# Tuning a helical minibinder against a hydrogenase expression/formation protein

The site on this hydrogenase expression/formation protein poses a mixed chemical problem. Aliphatic and aromatic side chains lie among carboxylates, so a binder has to cover nonpolar surface without stranding the neighboring charges away from water. Interfaces are scored on predicted structures, so both the structures and the binding outcomes described here are computed, not measured.

Target sequence: MPSYLVRAWSERMQLPVVDEASIDTFLAPAAGEAEHSILFFTGDPAQRPEADDVAVVLPELLQAFQGRLRGAIVLRAAEDKLKPRFNVVVMPSLVVTRGAQPLGVIGNIRDWSEYVEKIGNWLSPDAPVMVASGGPKVEITHAGKEIVR

Starting binder, 94 residues: RSELDEILVAYLRFLYRRYREQGEDQLARYIAKLIELFESPGRTAAEAVAELKEIIKDPETRRLLMDQIERMFSRSFPDSDDPEFRRFIRRARQ

Co-folded model of the target and the binder:
Amino acid sequence: MPSYLVRAWSERMQLPVVDEASIDTFLAPAAGEAEHSILFFTGDPAQRPEADDVAVVLPELLQAFQGRLRGAIVLRAAEDKLKPRFNVVVMPSLVVTRGAQPLGVIGNIRDWSEYVEKIGNWLSPDAPVMVASGGPKVEITHAGKEIVR
Amino acid sequence: RSELDEILVAYLRFLYRRYREQGEDQLARYIAKLIELFESPGRTAAEAVAELKEIIKDPETRRLLMDQIERMFSRSFPDSDDPEFRRFIRRARQ
């Protein structure tokens, strides 16, 4: 079961919860939807308090990339079947995809600059790495996003 | 501990990590203090914010930090009906 924090976020942010039956429909963008997605593999929140911290990071990443990412939470019961497809080894993890193609995985909680740098690189080439307008006011403006591309 | 309090603490940990990464040690210490106050028994989220505001002596630092907290939480919970969350946001705005 996802933590109540993760469940509350899926409801409030209207993030879909995907399983092995629905994930390919989610990953295939409709006309006008972003081609990149970010998938949240939560793990067991009772065993991994980091899942709650990543759950907070996910909405901030969606905001920072300004519609360049579509987010979904992986249903906990589907995680074991989906982990190999997306090369997920540790929990919690965020997976970034282009369409159905996995581009990379970030396991565990990381510093904000690492998220922005890695995800920005996976959204390249030619995708601008936007400064997060909704993030904390004291942003790292020179780490990985100093030059808007 | 209420669901809202756990959500607020997770957001404060995120803000703490951001300030630590940026070398903003004083702001990080204030956030750590707010987390401590949230975790103290018998204190509401609004009371914790009010106590932190009294601890921060510099009016500009107090204003900037309260603005950051309010903006982050309001963006993340725009439609919350929880009365304690609304009191918390109101205290942060003042």

The binder initially docks through helix 1, helix 4 and the loop that follows it. Each variant is built on and compared with the reference, the best design up to that point.

## 1. R13A/R17Y

R13A/R17Y is predicted to weaken binding sharply. In the reference, both helix 1 arginines form salt bridges with target D53, and R17 also lies against target I109. Neither alanine nor tyrosine can compensate that carboxylate, and the variant has no reliable docking. Lost charge pairing is a likely cause, though the mutations cannot be separated here.

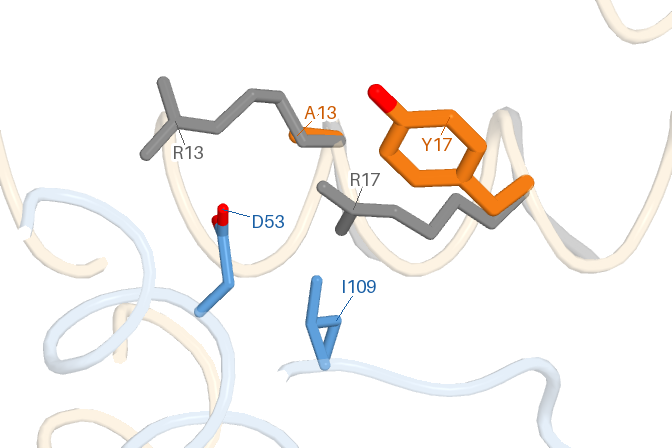
R13A/R17Y laid onto the reference pose near target D53 and I109, with old side chains gray, new ones orange and target residues blue. Each close-up shows one of several predicted models, with close polar atoms joined by dashes; a bond that most other predictions lack is treated as absent in the text.

## 2. E3L/F14Y

Predicted affinity is far lower with E3L/F14Y. Binder E3, near the start of helix 1, touches target Y4 and pairs with target R7, while F14 sits against target V56, V57, E60 and W112. No convincing complex emerges for the variant. Leucine gives up an ion pair and tyrosine brings a hydroxyl to a largely nonpolar patch, so either could be responsible.

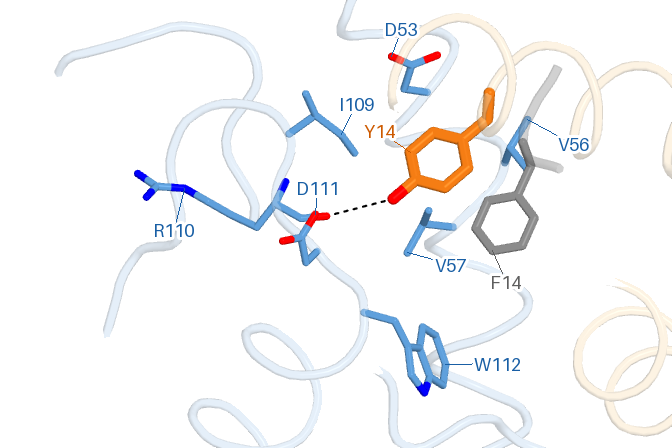
F14Y with target V56, V57, W112 and their neighbors.

## 3. R13F

R13F is predicted to be strongly deleterious. Phenylalanine offers target D53 neither the charge nor the hydrogen-bond donors of the arginine, and the binder no longer docks with confidence. This single mutation suggests that the salt bridge from position 13 matters, consistent with variant 1.

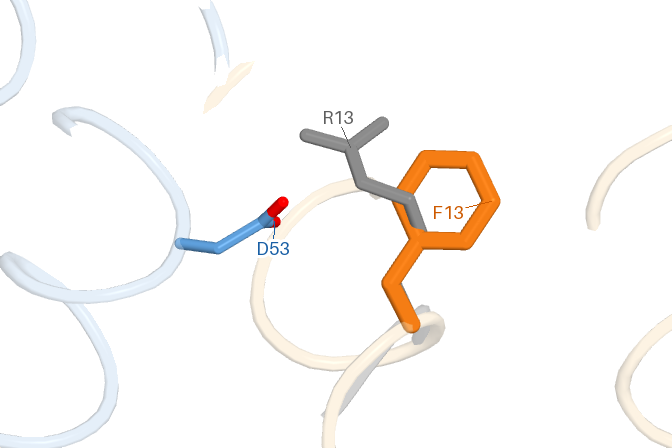
R13F laid onto the reference pose beside target D53.

## 4. E3H/E21N

With E3H/E21N, predicted affinity is lower. Binder H3 keeps the contact with target Y4 but loses the salt bridge to R7. Further along helix 1, N21 preserves the glutamate's hydrogen bonds to target S113, including its backbone, and removes a like-charge approach to D111, although it packs less against S113. Binder F77 also leaves target W9. Any electrostatic relief seems to be outweighed, but neither mutation can be blamed alone.

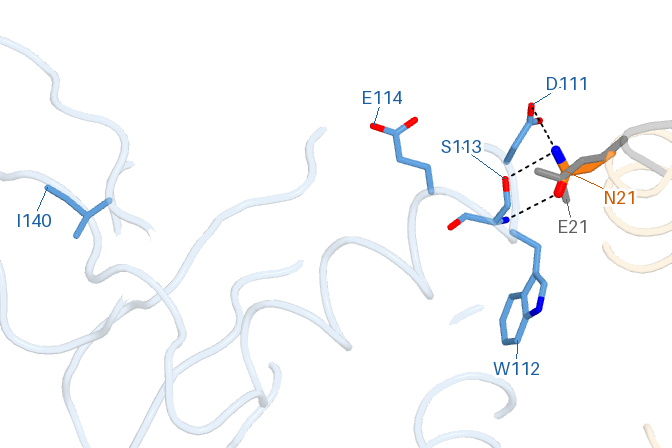
E21N beside target D111, W112 and S113.

## 5. R17Y/F77R

A large drop in affinity is predicted for R17Y/F77R, which yields no dependable pose. Tyrosine again removes the charge that binder R17 presents to target D53. In the loop after helix 4, F77 normally rests on target W9 and R12, so an arginine there trades an aromatic ring for possible repulsion by R12. Both changes are plausible liabilities.

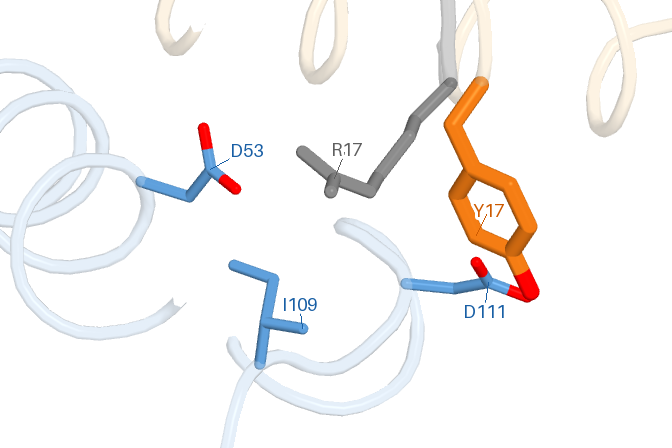
R17Y laid onto the reference pose near target D53, I109 and D111.

## 6. R18E/E21N

R18E/E21N is predicted to weaken binding greatly. In the reference, binder R18 lies against target W112 and E21 hydrogen-bonds to the adjacent S113, but the variant cannot be placed with confidence. Since N21 maintained those hydrogen bonds in variant 4, suspicion falls on the charge reversal at position 18.

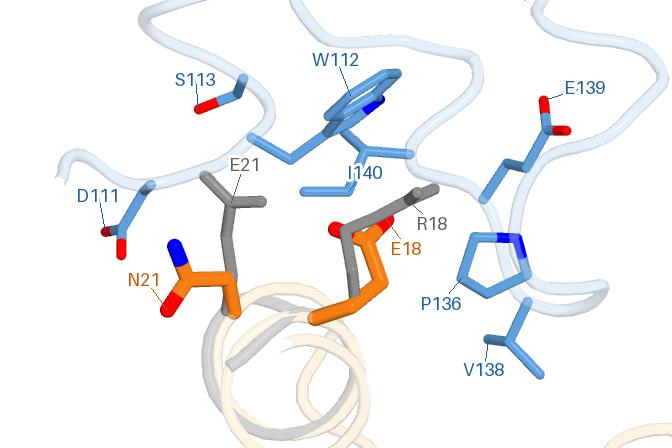
R18E/E21N laid onto the reference pose near target D111, W112 and S113.

## 7. R18E

On its own, R18E also gives a much lower predicted affinity. Docking is again unreliable, so this mutation suffices to explain variant 6. Arginine's long side chain and flat, cationic tip suit the indole of target W112. Glutamate probably covers that ring poorly, and it adds negative charge near target D111.

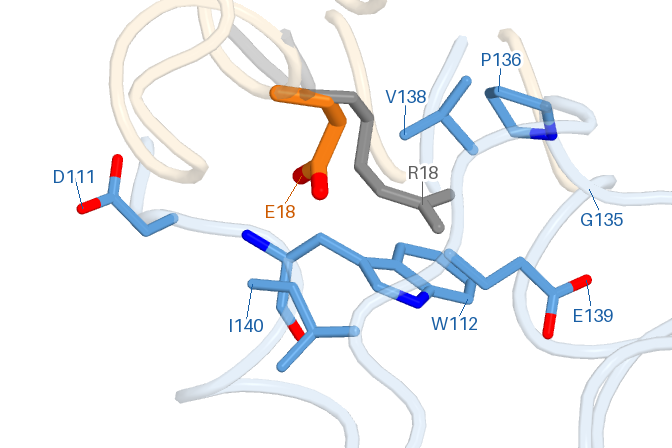
R18E laid onto the reference pose near target D111, W112 and E139.

## 8. L27M

L27M is predicted to be neutral. Neither side chain at this helix 2 position touches the target consistently. The pose does move, bringing binder A10 onto target D52 and taking Y11 and F77 off target W9, but with no net benefit. The reference stays as it is.

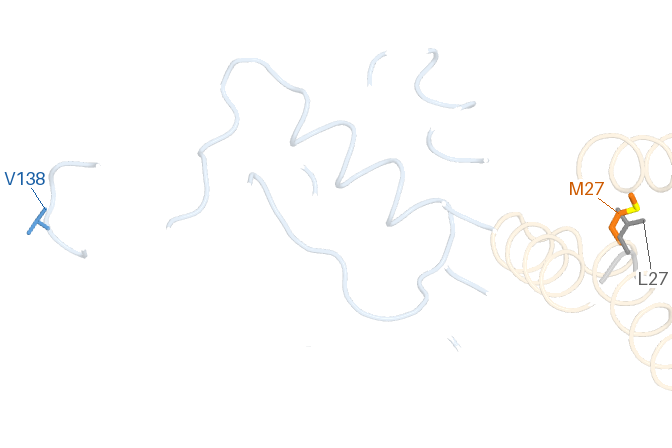
L27M with target V138.

## 9. L15F/R71N

Predicted affinity is essentially unchanged by L15F/R71N. Binder positions 15, in helix 1, and 71, in helix 4, make no persistent target contact before or after mutation, which probably explains the tolerance. Neither mutation is kept.

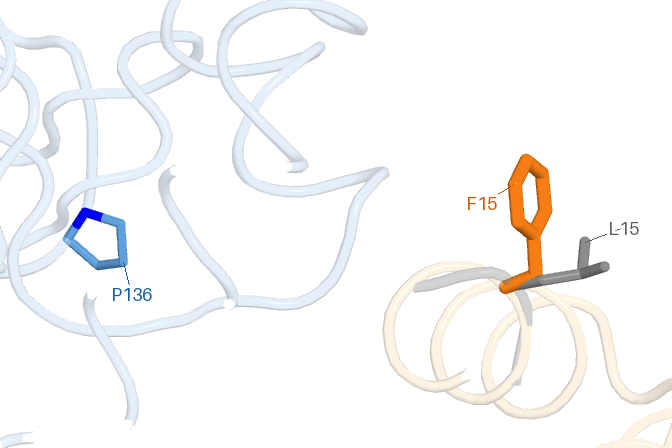
L15F with target P136.

## 10. E6R/S76L

E6R/S76L is predicted to strengthen binding. In helix 1, E6 only grazes target Y4, whereas R6 forms a salt bridge with target D52. In helix 4, L76 retains the serine's contact with target W9 and extends to P59. One mutation matches an acid and the other covers nonpolar surface, so they may share the credit.

The binder also shifts: A10 meets target D52, while Y11, F14 and E21 lose packing against target W9, V56 and D111, respectively. This variant becomes the reference.

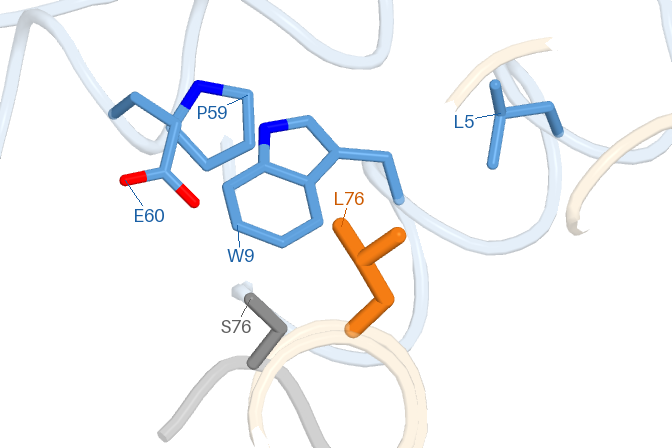
S76L among target L5, W9, P59 and E60.

## 11. Y11T

Predicted affinity is higher with Y11T. Binder Y11 in helix 1 presses against target V56, which the smaller threonine only brushes. The gains come elsewhere: binder F14 recovers V56, M72 settles against target E60, and R71 forms a salt bridge with that same glutamate. Removing the bulky ring may let helices 1 and 4 seat better. Y11T is carried forward.

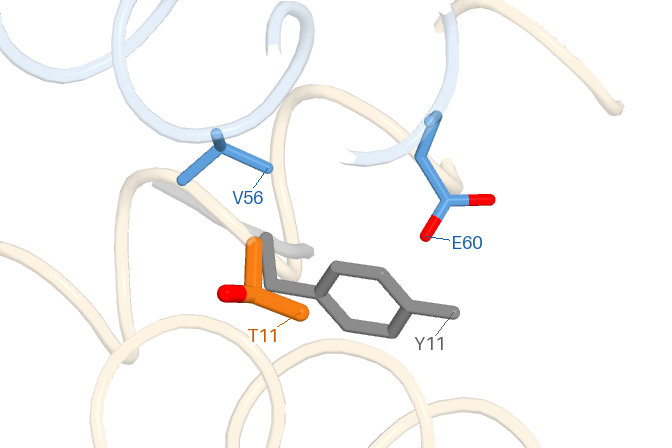
Y11T near target V56 and E60.

## 12. S40T/R71Q

S40T/R71Q is predicted to be beneficial. Binder position 40, in a loop, has no lasting target contact in either form, and Q71 gives up the salt bridge to target E60. Binder R75 also loses its contact with target P59 and its hydrogen bond to Q63. In exchange, the loop after helix 4 engages, with P78 on target M13 and D79 on Q14. That packing may account for the gain, but the contacts do not reveal which mutation brings it about. Both enter the reference.

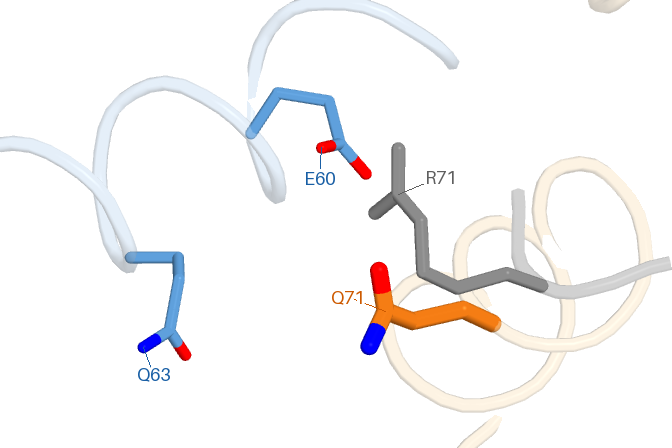
R71Q near target E60 and Q63.

## 13. E3P/I69V

For E3P/I69V, predicted affinity falls steeply. Binder E3 has no regular target contact in the current reference, and P3 only skims target Y4. Position 69 in helix 4 stays off the interface. Binder R6 picks up target L5, while P78 loses M13. These small changes hardly explain so large an effect; proline may disturb the start of helix 1, or valine may loosen the binder's own packing.

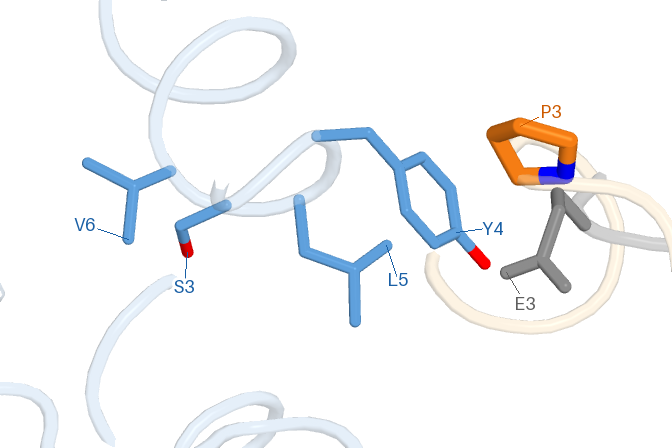
E3P near target S3, Y4, L5 and V6.

## 14. F14I/D82N

F14I/D82N is predicted to be severely deleterious, and no credible pose is found. Binder D82 is a loop residue without a stable target contact, whereas F14 spans target V56, V57, E60 and W112. Isoleucine is hydrophobic but shorter and β-branched, and probably cannot fill the same space. That makes F14I the likelier cause, although it is not tested alone.

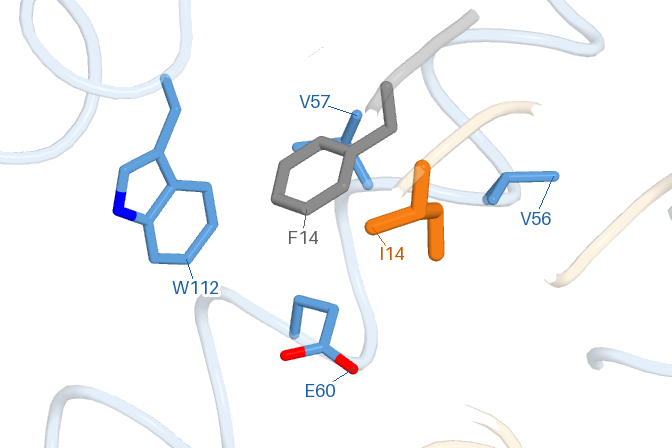
F14I among target V56, V57, E60 and W112.

## 15. E3W

E3W is predicted to weaken binding. Where the glutamate makes no sustained contact, the tryptophan spreads over target Y4, L5, A8, W9 and R12, and binder R6 gains a hydrogen bond to the backbone of target P45. However, binder L76 and P78 lose target M13, and D79 loses Q14. The indole appears to gain its surface at the expense of helix 4 and the following loop.

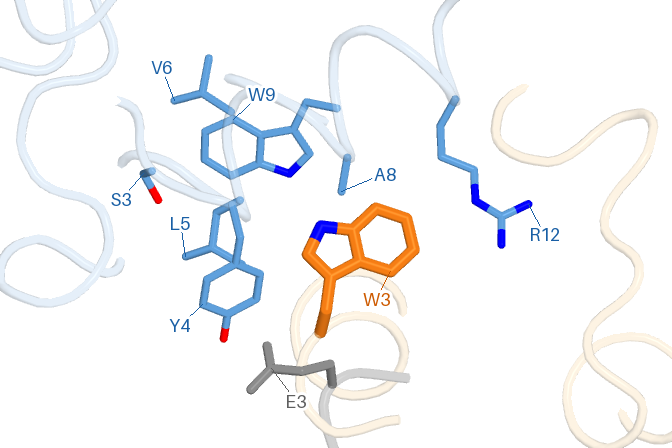
E3W against target Y4, L5, A8, W9 and R12.

## The resulting design

The best design is variant 12, which carries E6R/Y11T/S40T/R71Q/S76L. Its interface is modelled with confidence, and its predicted affinity is far higher than that of the starting binder.

Final sequence: RSELDRILVATLRFLYRRYREQGEDQLARYIAKLIELFETPGRTAAEAVAELKEIIKDPETRRLLMDQIEQMFSRLFPDSDDPEFRRFIRRARQ

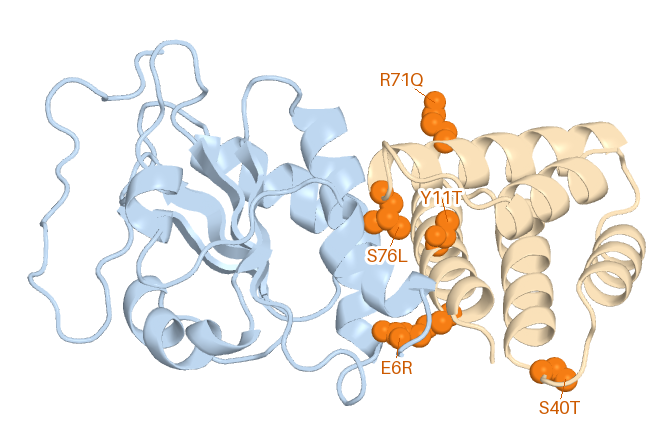
The final complex, with the target pale blue, the binder pale orange and side chains that differ from the start as orange spheres.

## What this target wants

The predictions favor a helix 1 that presents arginines at positions 6 and 13 to target D52 and D53, phenylalanine at 14 to the V56/V57/W112 patch, and arginine at 18 to W112. Binder R17 ends up against target I109 without its original salt bridge, and E21 hydrogen-bonds to target S113. At position 11, the smaller threonine is preferred to tyrosine.

On the helix 4 side, the favored design places leucine at 76 against target M13, V56 and P59. Binder M72 and R75 meet target E60 through packing and charge pairing, respectively, so R71 appears dispensable. The loop residues F77, P78 and D79 cover target R12, M13 and Q14.

The predictions argue against removing the positive charge at 13, putting an acid at 18, or adding bulk at 3 that costs the M13 and Q14 contacts. Replacing F14 or R17 also looks risky, though those mutations appear only in combinations. Added contacts are worth judging by what they displace elsewhere in the interface.